User: How can a binder cover exposed hydrophobic side chains while also satisfying the serines and arginines around them? That is the problem at this site on an anti-sigma factor antagonist from Verrucomicrobiota.

Target: MQITKSEQGSWVVLTLVGKLDNTGAAELEAALLPLLTGGSVVLDFTEIEYVASSGFRALMVGLKQQTANQGRFVLAAMSEPVRRFFDIAGLGRVFKIVNTVQSVVDGGV

Starting minibinder: SSLSEEKRELVKRLAAYLDRLNRELFRLMKKGGEGDEKFERVVRKVKAAADALFMFLLDELLEEEEEEEEEEEQ

Here is the predicted structure of the unmutated complex.
């Protein structure tokens, strides 16, 4: 999985490309760790093909840490199959999931 | 210890099981099988396996939090 960091307004944007599988989850958790400081973090799922359950830990770590630091942690731009799996697994009520990265950047300015 | 290793192995097996269910779920959705009896059984298994996995992951994260608190009190 490839991870690209960028900034848009006050948001740090992590663009994820490929599959959030066991290897991708480890890479994501490592990339997230220095960013979980109480700022605003959004993960861009536009190019994510698949999310394995092994990836859920990395996402839960991000949510837990940002919540503890009173920061923001948002998932954006999931494909319908990925979003459907999150909803069936009960994660749709755990994470804030939005349709586009731009919607949080616009709302956060 | 060996108990901690056994727990990690169980989490790996549960995660692998949930991933097989997820692939079956996607396959059934592609075929238009949503709403049939087989699809609904897979959905129930996904929910149960996901609940179990999340309880283990949450418990792991809370254990890390308790360890941090104990270190700060020293």
């Amino acid at each position: 999985m490839q991870i690209t960091k960028s900034e848009q307004g006050s948001w740090v944007v992590l663009t994820l490309v490929g599959k959030l599988d066991n290897t991708g989850a480890a890479e994501l958790e490592a990339a997230l760790l220095p960013l979980l400081t109480g700022g605003s973090v959004v993960l861009d799922f536009t190019e994510i093909e698949y999310v394995a359950s092994s990836g859920f830990r990395a996402l839960m770590v991000g949510l837990k840490q940002q919540t503890a630091n009173q920061g923001r942690f948002v998932l954006a731009a999931m494909s319908e199959p990925v979003r459907r799996f999150f909803d069936i697994a009960g994660l749709g009520r755990v994470f804030k999931i939005v349709n586009t990265v731009q919607s949080v950047v616009d709302g956060g300015v | 210890s060996s108990l901690s290793e056994e727990k990690r192995e169980l989490v790996k097996r549960l995660a692998a099981y949930l991933d097989r269910l997820n692939r079956e779920l996607f396959r059934l959705m592609k075929k238009g099988g949503e709403g049939d009896e087989k699809f609904e059984r897979v959905v129930r298994k996904v929910k149960a396996a996901a609940d179990a996995l999340f309880m283990f992951l949450l418990d792991e994260l809370l254990e890390e939090e308790e360890e941090e608190e104990e270190e700060e009190e020293q």

Model: The binder approaches it with two helices. All structures and outcomes here come from a computer model assessing predicted interfaces, with nothing measured. Each mutant is built on and compared with the incumbent, the best design so far.

User: What happens with binder Asn22 to Leu and Phe54 to Lys?

Model: This mutant comes out ahead in the prediction and becomes the incumbent. On the first helix, Leu22 gives up a hydrogen bond to target Tyr50 but keeps packing there and on Phe85, adding Ala52. On the second, Lys54 loses target Met60 but hydrogen-bonds to the Ala89 backbone. Either substitution could be responsible.

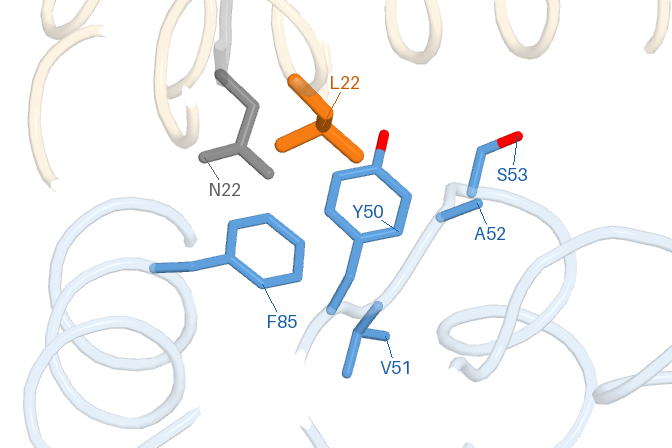
Asn22 to Leu, with the old side chain gray, the new one orange, and target residues including Tyr50, Ala52 and Phe85 blue. In every panel, a dashed line is a polar contact in that particular model; some don't hold up in repeat predictions, and the text doesn't count them.

User: Lys47 to Ile and Leu57 to Trp?

Model: The pair comes out far behind, with no reliable placement on the target. The original second-helix residues only graze target Ile88 and Arg57, respectively, so their contacts do not explain the drop.

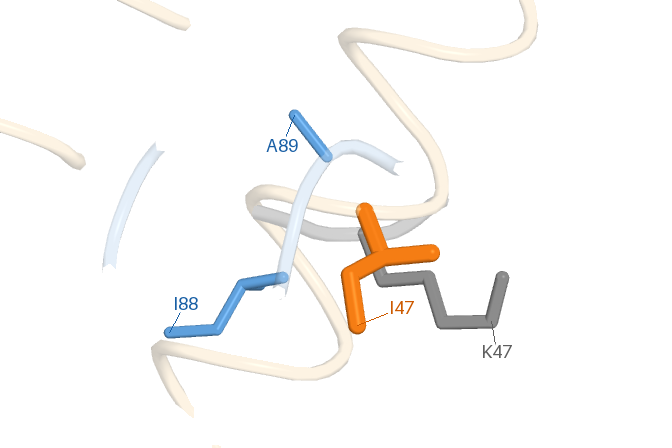
Lys47 to Ile, overlaid on the incumbent's pose near target Ile88 and Ala89.

User: Phe26 to Met, Val46 to Met and Leu57 to Tyr?

Model: The prediction puts this far behind and leaves its docking uncertain. Binder Phe26 lies against target Tyr50, Pro81, Val82 and Phe85, and binder Val46 also meets that last ring. Flexible methionines may fill this patch less well.

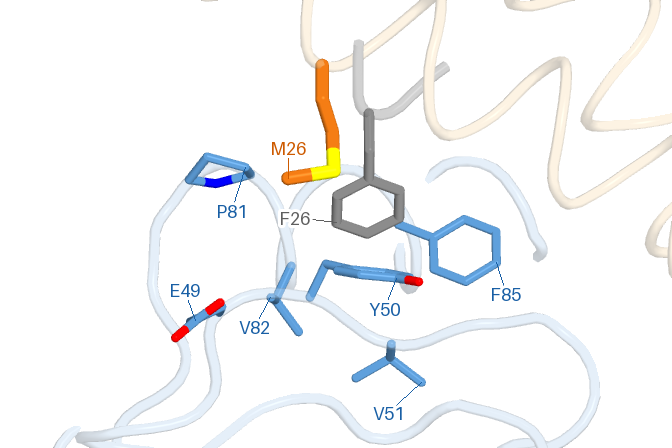
Phe26 to Met among target Tyr50, Pro81, Val82 and Phe85.

User: Ala15 to Val, Leu18 to Phe and Asp19 to Asn?

Model: These land far behind, without a trustworthy complex. All three original first-helix residues meet target Ser53, and binder Asp19 hydrogen-bonds to both its backbone and side chain. Added bulk or a weaker acceptor could disturb that arrangement.

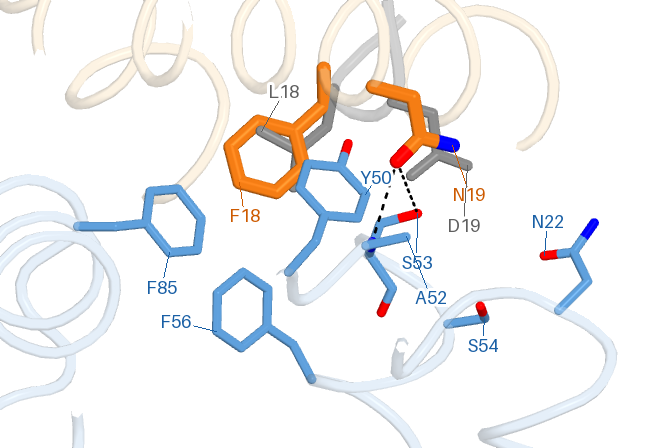
Asp19 to Asn and Leu18 to Phe near target Ala52, Ser53 and Phe56.

User: Leu18 to Tyr and Phe26 to Ile?

Model: This also comes out far behind, its position unresolved. Tyrosine may crowd target Ser53, or isoleucine may fail to replace the ring against target Pro81 and Phe85.

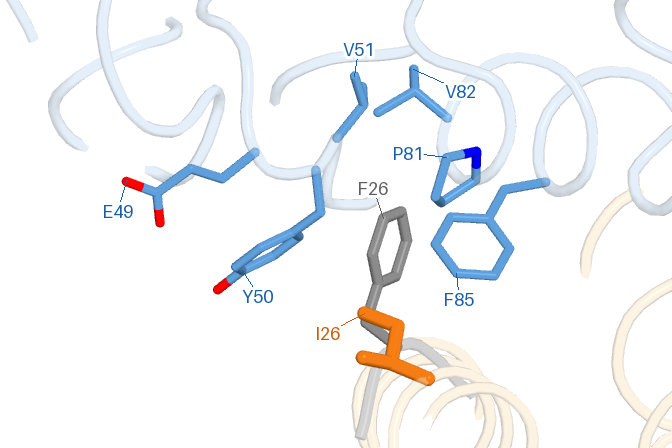
Phe26 to Ile beside target Tyr50, Pro81 and Phe85.

User: Arg23 to Asn, Ala50 to Arg and Asp51 to Ala?

Model: The mutant falls far behind, and its contacts cannot be read reliably. Binder Arg23 and Asp51 only brush the target, whereas Ala50 sits against target Ala89, where arginine plausibly lacks room.

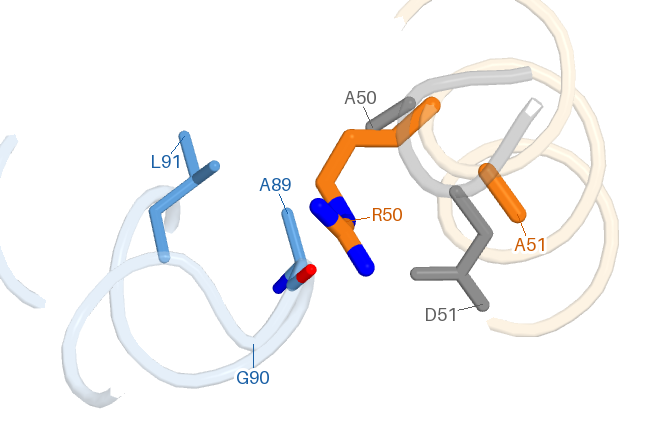
Ala50 to Arg and Asp51 to Ala near target Ala89, Gly90 and Leu91.

User: Lys12 to Glu and Val43 to Ala?

Model: Together they come out ahead, and both are kept. Position 12 has no lasting target contact before or after, and Ala43 touches target Ile88 as valine does. The contacts leave this gain unexplained.

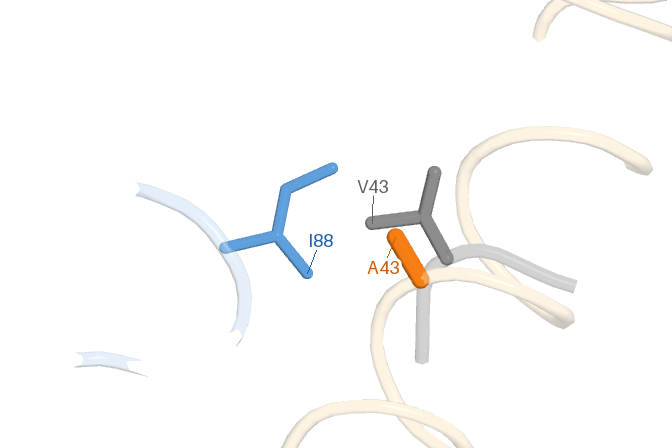
Val43 to Ala beside target Ile88.

User: Asp19 to Met and Met29 to Trp?

Model: Far behind in the prediction, with no dependable binding geometry. Methionine cannot reproduce aspartate's hydrogen bonds to target Ser53, and tryptophan may fit poorly where binder Met29 meets target Pro81 and Arg84.

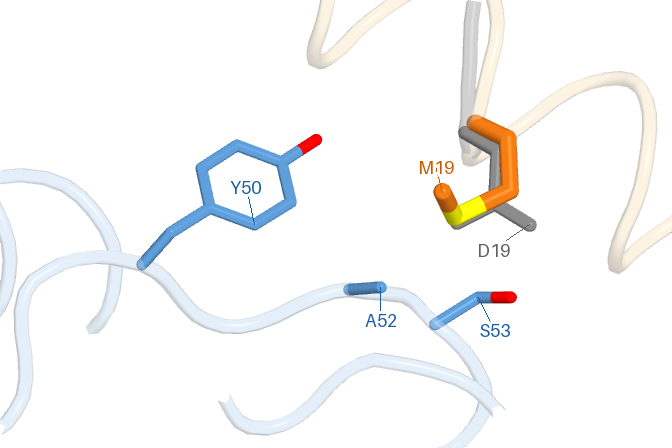
Asp19 to Met, overlaid on the incumbent's pose near target Tyr50, Ala52 and Ser53.

User: Glu12 to Tyr and Met29 to Arg?

Model: This one ends up far behind and cannot be placed with confidence. Binder Glu12 holds no steady contact, so suspicion falls on Arg29, which would bring positive charge near target Arg84.

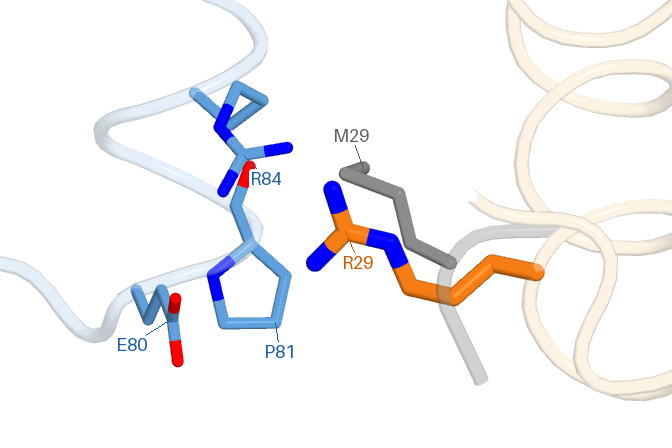
Met29 to Arg, overlaid on the incumbent's pose near target Glu80, Pro81 and Arg84.

User: Ala15 to Tyr, Met29 to Tyr and Leu53 to Trp?

Model: The trio comes out behind. Tyr15 gains a hydrogen bond to target Arg57, which binder Trp53 also reaches, while Tyr29 trades target Arg84 for Phe85. However, binder Leu22 loses target Ala52 and Phe85, and binder Phe26 loses target Val82. The larger rings may displace existing packing.

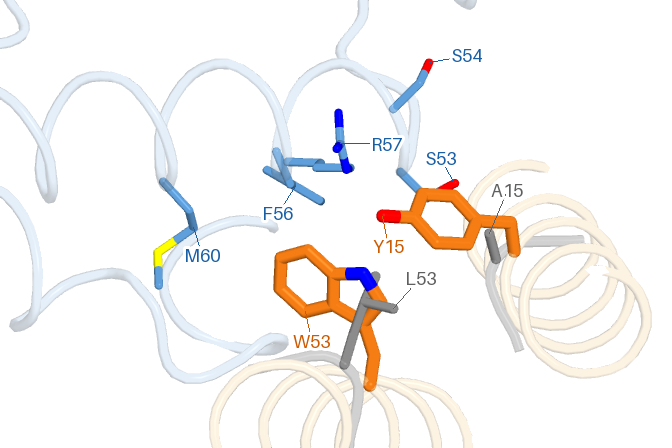
Leu53 to Trp and Ala15 to Tyr near target Ser53, Phe56 and Arg57.

User: Arg23 to Ala, Ala50 to Thr and Lys54 to Tyr?

Model: The prediction places this ahead, making it the incumbent. Thr50 keeps target Ala89 and adds Phe56 and Leu91. Tyr54 stays on target Phe56, exchanging the Ala89 hydrogen bond and Leu91 contact for Met60 and Val94. Ala23 retains a backbone hydrogen bond to target Tyr50. Fuller hydrophobic coverage is a likely shared reason.

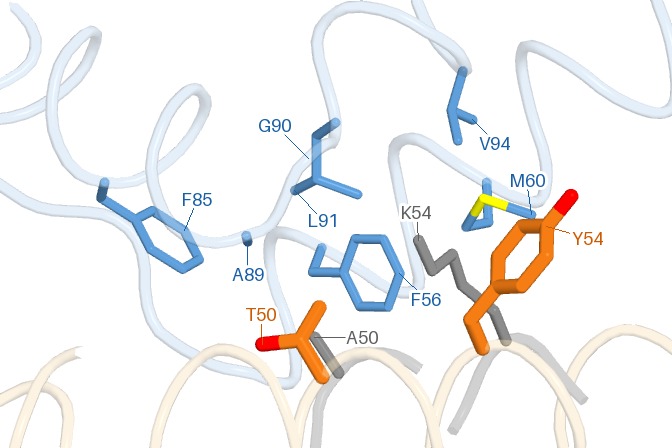
Lys54 to Tyr and Ala50 to Thr among target Phe56, Met60, Ala89 and Val94.

User: Leu18 to Asp, Met29 to Gln and Leu57 to Met?

Model: They come out far behind, with no convincing docked structure. More polar residues may spoil the packing on target Ser53 and Pro81, while methionine may miss leucine's fit against target Phe56, Arg57 and Met60.

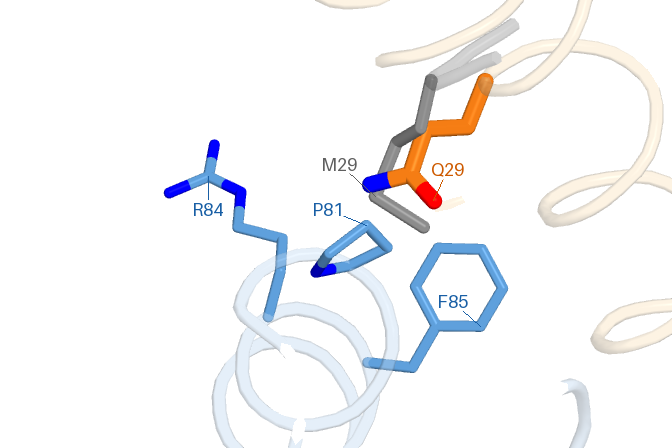
Met29 to Gln beside target Pro81, Arg84 and Phe85.

User: Leu25 to Phe, Asp51 to Ser and Leu61 to Phe?

Model: This mutant moves ahead in the prediction, and all three carry forward. Phe25 adds target Arg84 to its Phe85 and Ile88 contacts. Phe61 covers target Met60 and Val61 as well as Lys64, while binder Ser51 has no persistent partner. The broader rings probably cover more nonpolar surface, though neither is tested alone.

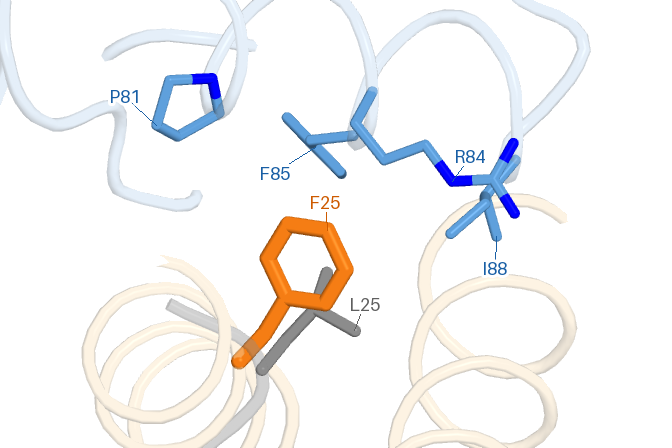
Leu25 to Phe beside target Arg84, Phe85 and Ile88.

User: Ala15 to His and Thr50 to Leu?

Model: That combination comes out far behind. His15 still hydrogen-bonds to target Ser53, but binder Leu50 loses target Ala89, and binder Tyr54 loses target Val94. Leucine may be too large for the second helix to sit closely.

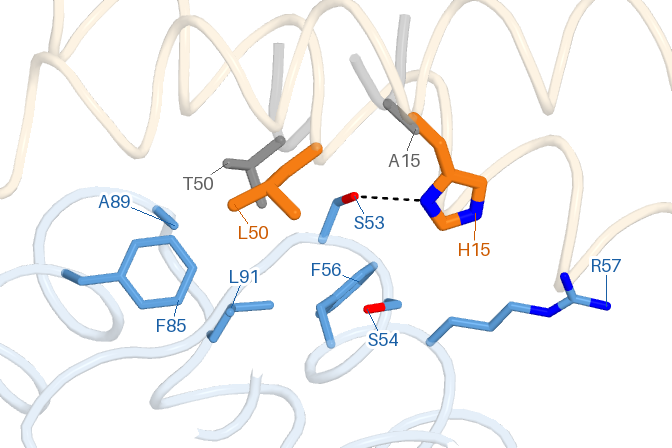
Thr50 to Leu and Ala15 to His near target Ser53, Phe56, Phe85 and Ala89.

User: Leu10 to Arg, Ala15 to Ser and Asp36 to Thr?

Model: The prediction is about level, so the incumbent stays. Ser15 preserves the backbone hydrogen bond to target Ser53. Binder position 10 and loop position 36 make no steady contact in either form.

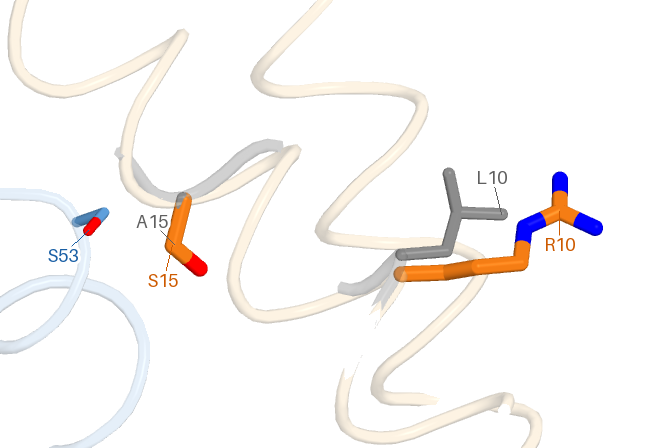
Ala15 to Ser and Leu10 to Arg, shown with target Ser53.

User: Leu22 to Ala, Phe25 to Met and Glu60 to Leu?

Model: These finish far behind. Ala22 no longer reaches target Ala52, binder Met25 loses target Arg84, and binder Leu60 forfeits the salt bridge to target Arg57. Each loss could contribute.

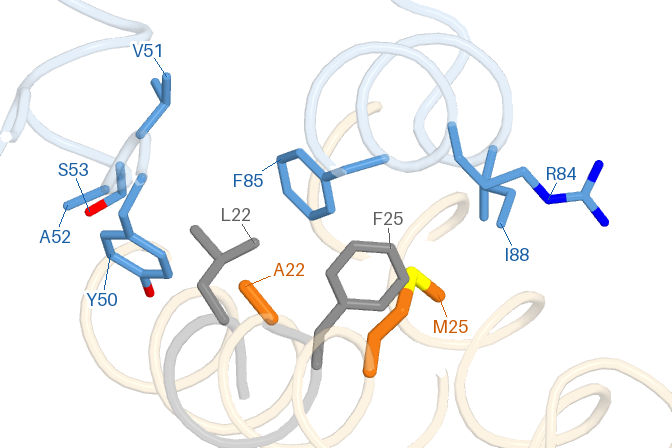
Leu22 to Ala and Phe25 to Met near target Ala52, Arg84 and Phe85.

User: Which design is best overall?

Model: The incumbent carrying Glu12, Leu22, Ala23, Phe25, Ala43, Thr50, Ser51, Tyr54 and Phe61. It comes out far ahead of the start in the prediction, with a confidently modelled interface.

Its sequence: SSLSEEKRELVERLAAYLDRLLAEFFRLMKKGGEGDEKFERVARKVKAATSALYMFLLDEFLEEEEEEEEEEEQ

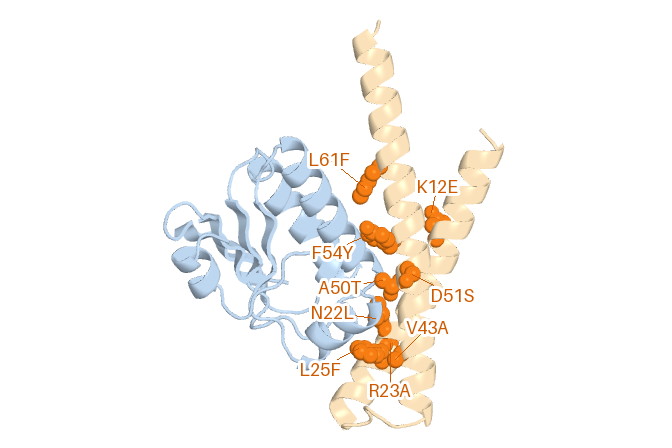
The whole complex, with the target pale blue, the binder pale orange and side chains changed from the start as orange spheres.

User: What does this target want from a binder?

Model: The predictions favor broad hydrophobic coverage with polar partners at the edges. Binder Leu22, Phe25 and Phe26 surround target Phe85, with binder Met29 against target Pro81. Binder Thr50, Leu53, Tyr54 and Leu57 cover target Phe56, and binder Phe61 extends over target Met60 and Val61.

At the edges, they favor a small binder residue at 15 and Asp19 to hydrogen-bond with target Ser53. Binder Glu34, Glu60 and Glu64 form salt bridges with target Arg84, Arg57 and Lys64, respectively.

Because the substitutions come in groups, the cautions are inferences: avoid large side chains at binder position 50, and avoid replacing Leu18, Asp19, Phe26, Met29 or Leu57. Added rings appear favored where they extend the packing without dislodging it elsewhere.